The target is a PadR-family DNA-binding transcriptional regulator from Actinomycetes: MWIDILLLAKLAGEPMHGYELRKAVEASTGHTLSNNSLYPTLRRFVDAGAVSRSAEEQEAKPPRHVYTITDVGRELLHDMLADFPGELALSQEEFLARVGNFGWLNQAERARVLGVRKQALTAEHARLTALAAGQADPWSRAALRHVLGKFDAELRWLAELETEPRRDA

The starting design is a 63-residue minibinder: MDAEEELERYLDKLNLSPRQKKYVRALFYYFADYYRESGGSGDSSDSYVIKIPMRFLRRRLRR

A model of the two together, with the target as the first chain:
Amino acid sequence: MWIDILLLAKLAGEPMHGYELRKAVEASTGHTLSNNSLYPTLRRFVDAGAVSRSAEEQEAKPPRHVYTITDVGRELLHDMLADFPGELALSQEEFLARVGNFGWLNQAERARVLGVRKQALTAEHARLTALAAGQADPWSRAALRHVLGKFDAELRWLAELETEPRRDA
Amino acid sequence: MDAEEELERYLDKLNLSPRQKKYVRALFYYFADYYRESGGSGDSSDSYVIKIPMRFLRRRLRR
């Protein structure tokens, strides 16, 4: 789902052809995005009416397609951003794709997304804490302490996001 | 009975505006293709495909 969010969000900024869109998403995430991920997703958007596709004529070259978000696509993007399913709540990519686009959401919607993430991190942290308490092996405990430290850092970051009512108003 | 006929029957029962129906249809086709390409099992994928568009619609109705 996070790829779909990022593609729609880039197109919401301006129309793009597929090559530009792939580069824009790769530049903002550091992830390599294959043609086997990009073009099937764009086809789904076009077939659903979320994105329109047009041919752009080029001098002495084959036409290339330009993709433009529609009003349906803007509604879809908003719903994907505002909806953070519990089954995805531990995924960093799914969370960060939403945080990076919080400008689309009101304060109540942001609070719900942060709440879903916080609940999932808190539950997983409690589970791993119990596992660590049962570890007799010092190397296993060291590995679990490292993982718990990462959850602690993320929970502190969530607290900062919850206390920031505006960031670039 | 295919999934499209089931969708239309479900939409008729919900007393949706024409614009709301158009949006739910768009979501239905989007998620149907999404789960088909993701290698869905096929046993319950049609029911799941319908539930996701309805979840988005229910959120909008509460707003």

The site on the target is mostly helical. It has a nonpolar patch formed by M1, F45, A48, V72, L76 and M80, a basic residue in R44, and many acidic side chains, including D4, D47, E75, D79, D83 and E87. The binder meets it with its second and third helices. All structures and outcomes here are computed predictions, and none comes from an experiment. Each variant is made from the best design so far, called the reference, and judged against it.

The first variant combines Y23->R, Y34->W and R60->L. Binder Y23 lies against target V72, E75 and L76 and hydrogen-bonds to D79. Binder Y34 touches target M1 and R44, while binder R60 forms a salt bridge with target D79. Following these replacements, predicted binding is reduced, and the binder has no reliable placement. Losing a packed ring and a charge pair could both matter, but the three effects cannot be separated.

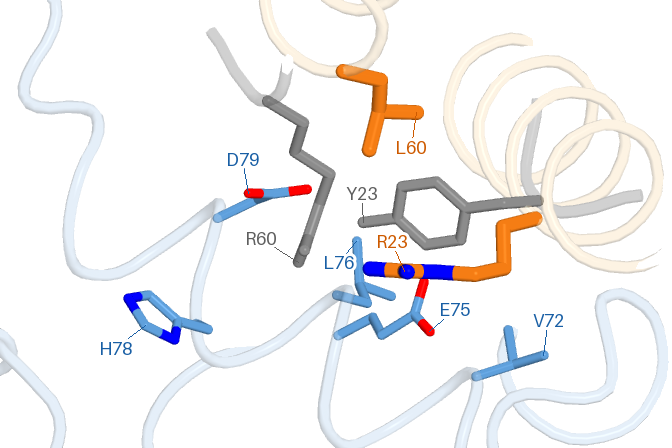
Y23->R and R60->L are overlaid on the reference pose, with old side chains gray, new ones orange, and target V72, E75, L76, H78 and D79 blue. Only one of the repeated predictions is pictured each time, with dashes for its possible hydrogen bonds; the text counts only contacts that most of the models share.

L27->M, Y30->W and Y34->W all fall on helix 2. Binder L27 only grazes target L76, whereas Y30 hydrogen-bonds to target D4 and nestles among R44, F45, A48, L76 and M80. This variant is predicted to be a worse binder than the reference. Its position on the target is uncertain, perhaps because two bulky indoles crowd one face of the helix.

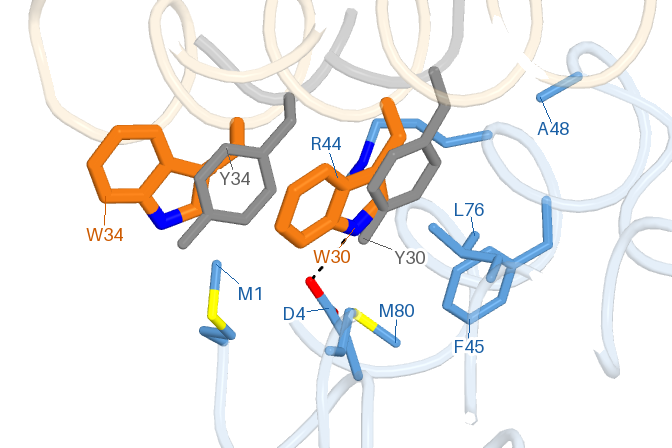
Y30->W and Y34->W appear with target M1, D4, R44, F45, A48, L76 and M80.

F31->Y adds a hydroxyl to a helix 2 ring that rests on target M1. The modelled effect on binding is a reduction. No dependable pose emerges, but the surroundings are largely nonpolar, and a hydroxyl may be costly to bury there.

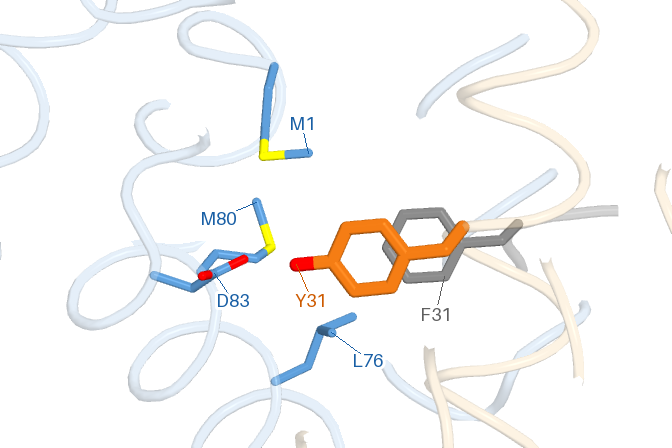
F31->Y is shown near target M1, L76, M80 and D83.

Here Y30->W is examined alone, replacing the tyrosine that links target D4 to the nonpolar patch. Computed binding is diminished, and the new contacts cannot be assigned. Tryptophan is larger and lacks the hydroxyl, so it probably reproduces neither the fit nor the hydrogen bond.

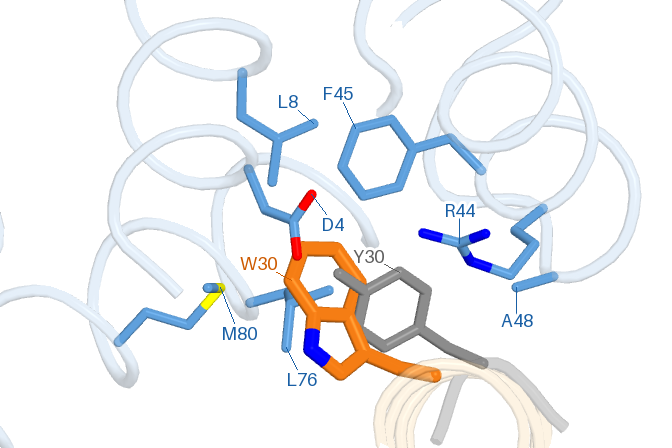
Y30->W sits among target D4, L8, R44, F45, A48, L76 and M80.

Y34->W, also made alone, replaces a helix 2 ring that leans on target R44 and hydrogen-bonds to the backbone of M1. Following this replacement, binding is expected to be reduced. The binder's placement is unresolved, which suggests that the space there does not readily accept a larger ring.

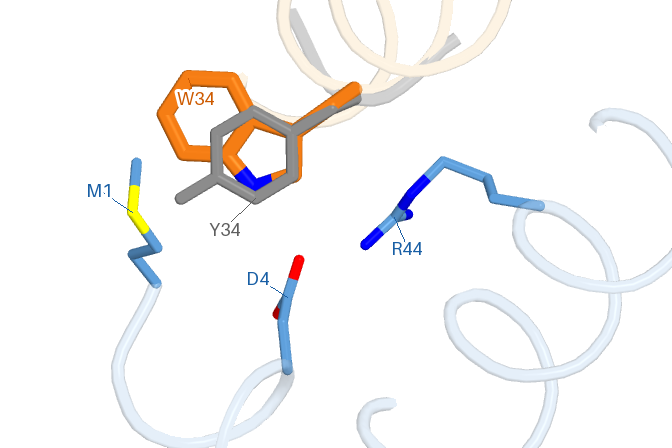
Y34->W is drawn beside target M1, D4 and R44.

The next variant makes D33->A, E37->D and R60->K. Binder D33 touches target R44 but lies near the like-charged target D47. Binder E37 pairs with target R43 and R44, and binder R60, on helix 3, contacts target E75 and D79. The variant is predicted to bind better and becomes the reference. A33 still touches target R44, D37 keeps a salt bridge to it, and K60 bridges both target E75 and D79. Relief of repulsion and better charge pairing are plausible causes, though no replacement is isolated.

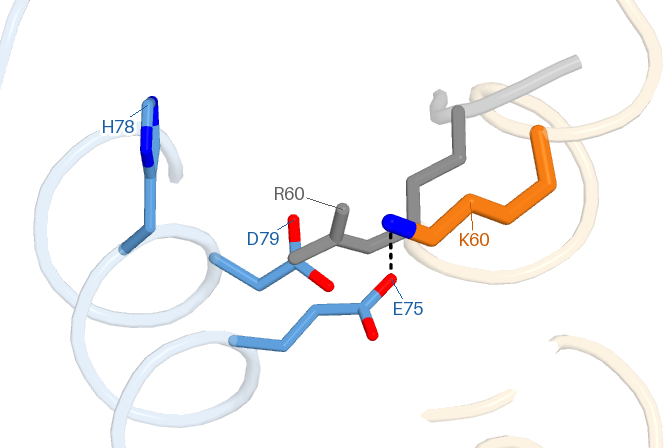
R60->K is shown with target E75, H78 and D79.

Y30->L puts a smaller, aliphatic side chain where the tyrosine touches target D4, R44, F45, A48 and L76. Judged against the reference, the effect is a reduction in predicted binding, with no trustworthy pose. Since tryptophan also loses ground, the position seems to need tyrosine's shape, its hydroxyl, or both.

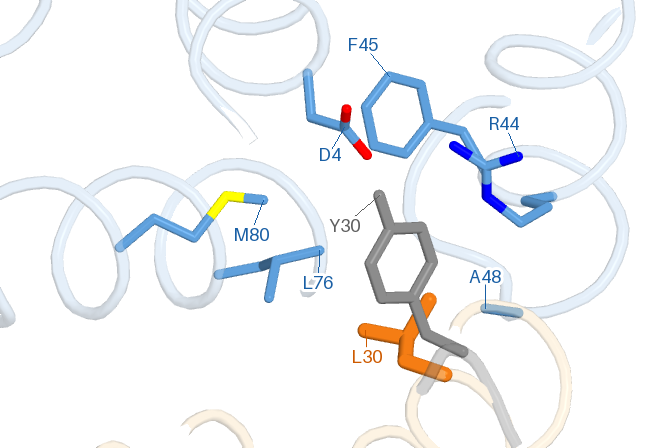
Y30->L is overlaid on the reference pose near target D4, R44, F45, A48, L76 and M80.

Here the replacement is F56->M, on helix 3, where the ring lies across target D79, M80 and D83. Modelled binding is enhanced, and M56 is carried forward. It touches the same residues, while binder Y29 gains contact with target A48. A flexible nonpolar chain may let the helices settle more comfortably.

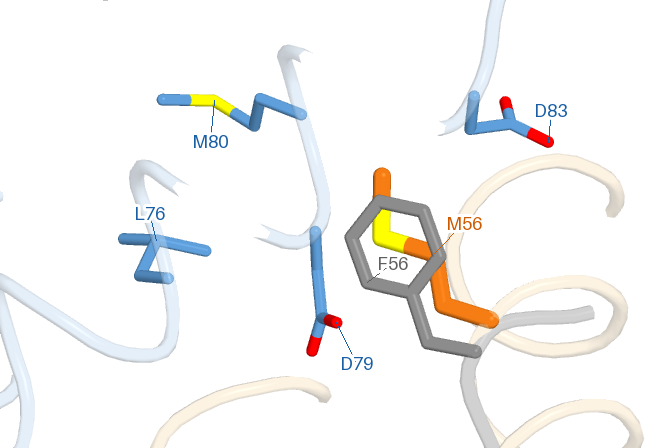
F56->M appears against target D79, M80 and D83.

D37->S removes the helix 2 carboxylate that pairs with target R44. Following this replacement, predicted binding is essentially unaltered, and the reference keeps D37. S37 touches and hydrogen-bonds to target R44, although binder Y34 loses its contact with that arginine. A neutral polar partner apparently can stand in for the salt bridge.

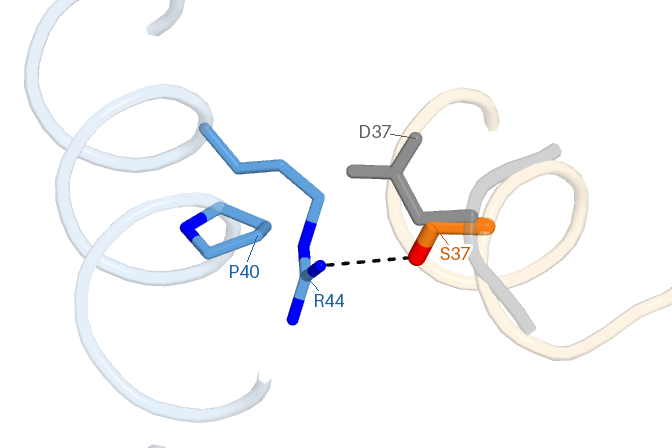
D37->S is drawn with target P40 and R44.

L27->E, Y34->L and K60->Y are made together. Binder L27 skims target L76, Y34 contacts target M1, D4 and R44, and K60 pairs with target E75 and D79. This variant is predicted to be a far worse binder than the reference and has no settled pose. It puts charge beside a nonpolar patch, removes an interface ring and gives up salt bridges, any of which could contribute.

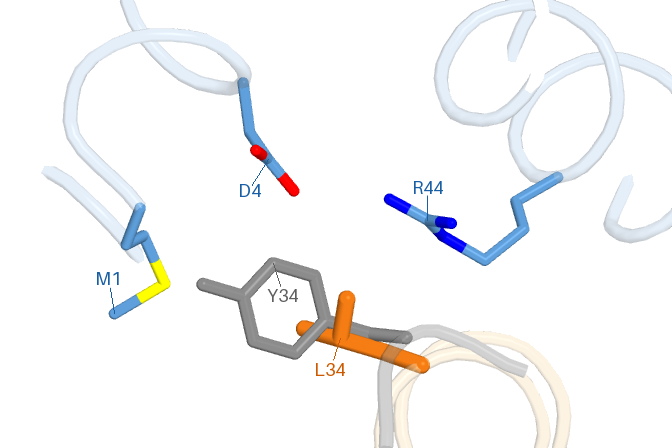
Y34->L is shown beside target M1, D4 and R44.

Y34->F removes only the hydroxyl that bonds to the backbone of target M1. The computed effect on binding is about neutral, so Y34 stays. F34 still rests on target M1, D4 and R44, implying that the ring matters more than the hydrogen bond.

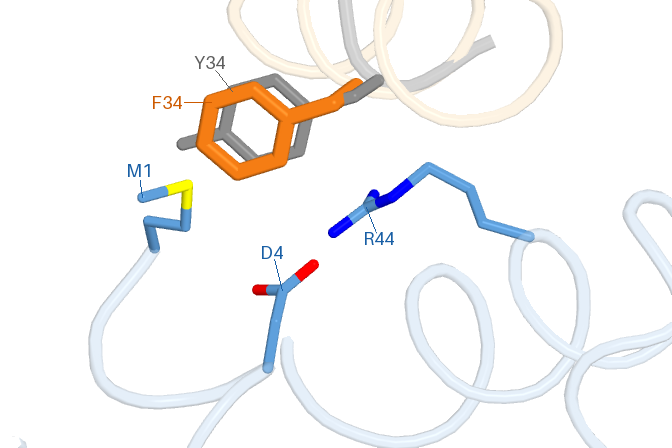
Y34->F appears with target M1, D4 and R44.

Here Y48->L is examined, at a helix 3 position touching target E87. Predicted binding is largely unaffected, and Y48 is retained. Leucine makes the same contact, so in this reference an aromatic ring seems unnecessary there.

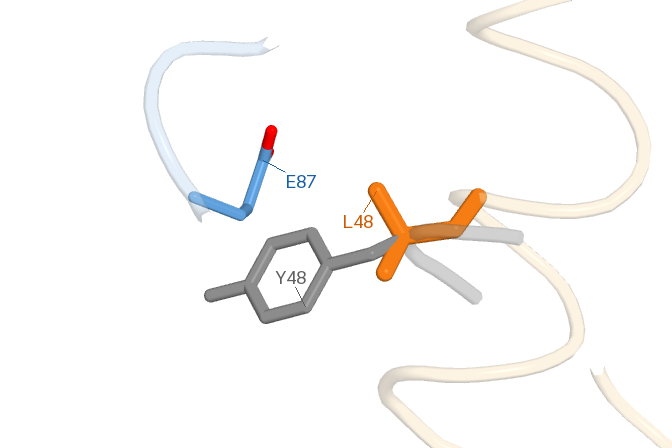
Y48->L is drawn next to target E87.

Y34->Q exchanges the ring lying on target M1, D4 and R44 for a flexible amide. Following this replacement, modelled binding is greatly reduced, and the binder cannot be placed with confidence. Glutamine can hydrogen-bond but offers little flat surface. Together with the phenylalanine and tryptophan results, this points to a six-membered aromatic ring as the useful feature.

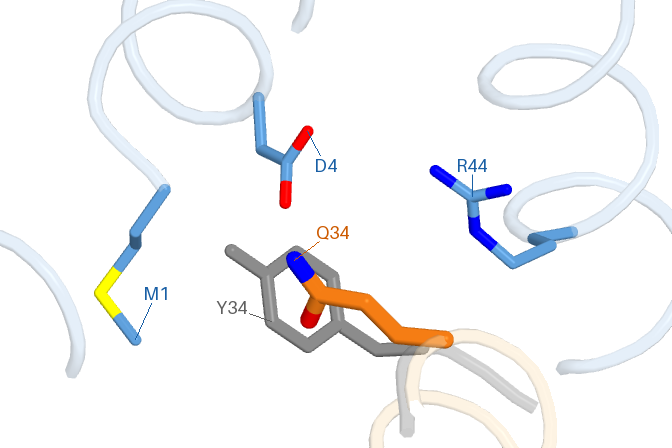
Y34->Q is shown near target M1, D4 and R44.

Y23->M replaces the helix 2 tyrosine that covers target V72, E75 and L76 and hydrogen-bonds to D79. The variant is predicted to be a worse binder than the reference. M23 still touches target V72 and E75 but no longer engages L76 or D79. Elsewhere, binder K22 picks up target V72, and binder Y29 loses target A48. Tyrosine probably suits this spot because it supplies both nonpolar surface and a partner for the acid.

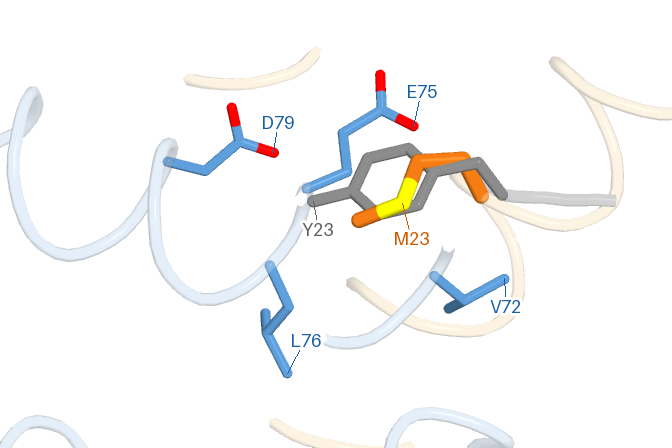
Y23->M appears with target V72, E75, L76 and D79.

M56->Q puts a polar side chain of similar length where methionine contacts target D79, M80 and D83. The expected effect on binding is a large reduction, and no reliable pose is found. Both phenylalanine and methionine support an interface here, so nonpolar contact, probably with target M80, looks important despite the flanking acids.

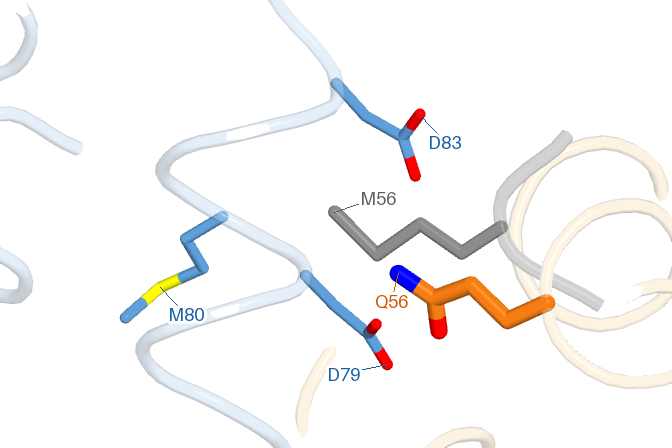
M56->Q is drawn with target D79, M80 and D83.

Here Y29->K is examined, at a helix 2 position whose ring rests on target D47 and A48. Predicted binding is greatly enhanced, and this variant becomes the reference. K29 lies along target D47 and hydrogen-bonds to its backbone, while binder Y48, on helix 3, gains contact with target P85 and L88. A positive charge likely suits this acidic surface, although no salt bridge appears, and the distant gains suggest that the whole binder sits a little differently.

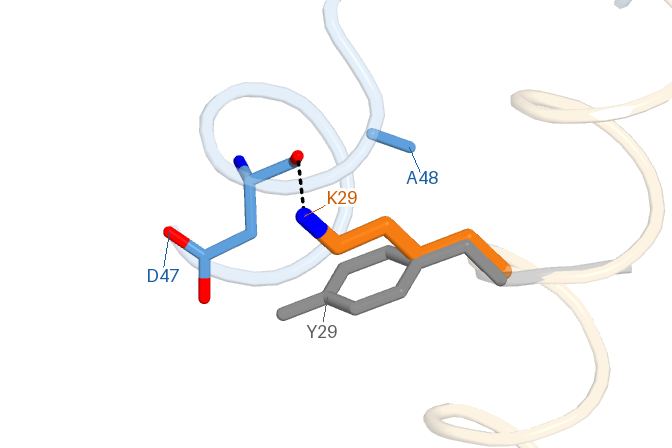
Y29->K is shown beside target D47 and A48.

E4->K reverses a charge on binder helix 1, at a position with no consistent contact with the target. Following this replacement, computed binding is reduced, so E4 stays. K4 makes no lasting contact either, yet binder Y48 loses target P85 and L88. The local contacts do not explain the result, and an indirect effect on the binder's fold or placement is possible.

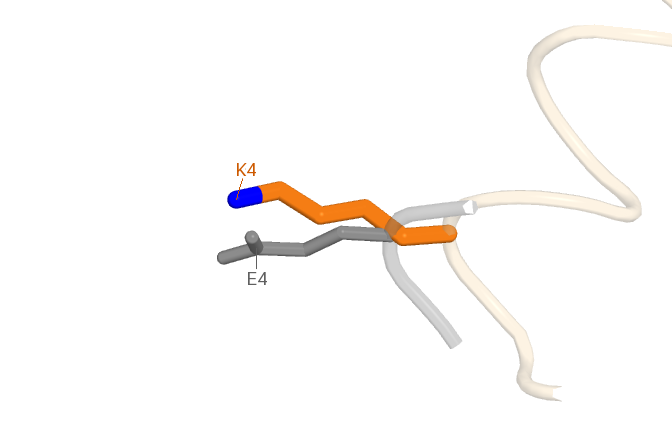
E4->K is shown on the binder, with no target residue near enough to be drawn.

P18->D, L27->A and I50->L are made together. Binder P18, on helix 2, and I50, on helix 3, have no regular contact with the target, while L27 just brushes target L76. The variant is predicted to bind worse than the reference, which is kept. D18 and L50 remain out of steady contact, and A27 still only skims target L76. Binder Y23, K29 and F31 gain packing against target D79, A48 and L76, respectively, but Y23 loses target V72, and Y48 loses target P85 and L88. The replacements may shift the helices, though none can be singled out.

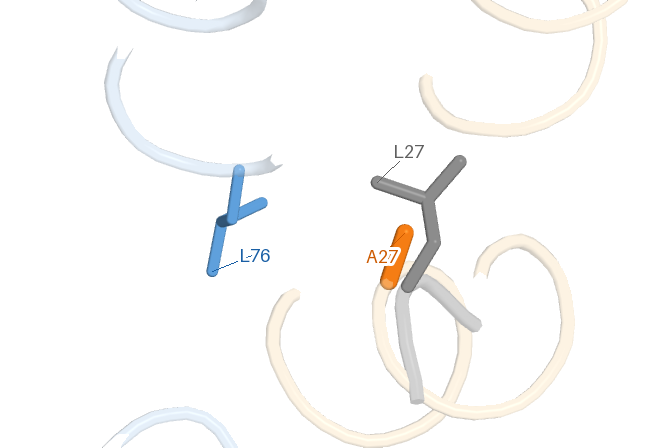
L27->A is drawn next to target L76.

The best design overall carries Y29->K, D33->A, E37->D, F56->M and R60->K. It has a confidently modelled interface and is predicted to bind far better than the starting design. Its sequence is: MDAEEELERYLDKLNLSPRQKKYVRALFKYFAAYYRDSGGSGDSSDSYVIKIPMRMLRRKLRR

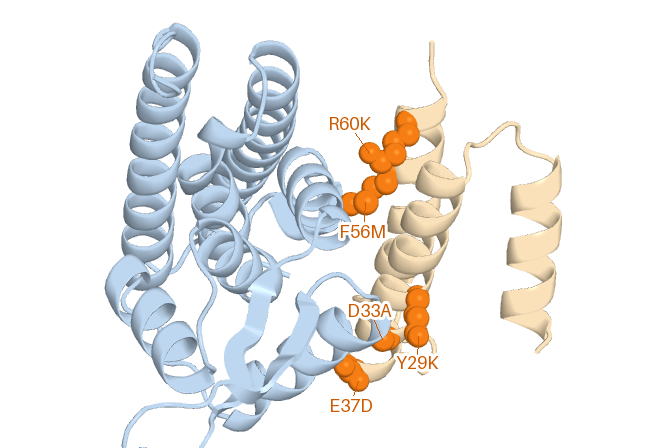
The whole final complex is shown with the target pale blue, the binder pale orange, and the side chains that differ from the start as orange spheres.

The predictions favor a binder that lays a row of aromatic rings from helix 2 across the target's nonpolar patch. Tyrosine does best at binder positions 23 and 30, where it combines packing with hydrogen bonds to target D79 and D4, respectively. Position 31 prefers phenylalanine against target M1 and M80, and position 34 accepts tyrosine or phenylalanine against target M1, D4 and R44. On helix 3, position 56 calls for a nonpolar side chain beside target M80, with methionine ahead of phenylalanine. Binder Y48 extends the interface to target P85, E87 and L88, although leucine does about as well in an earlier reference.

Around this core, the predictions favor charges that complement the target. Lysine at binder position 29, beside target D47, gives the largest modelled gain. Binder R55 and R59 pair with target D83, and binder K60 with target E75 and D79. Aspartate or serine at position 37 can meet target R44, and alanine at 33 avoids setting an acid near target D47, though A33, D37 and K60 are supported only as a group. The replacements to avoid are tryptophan at 30 or 34, a nonaromatic side chain at 23, 30 or 34, a hydroxyl on the ring at 31, and a polar amide at 56. Positive charge appears useful where it meets a target acid, whereas adding it at position 4, away from the interface, lowers predicted binding.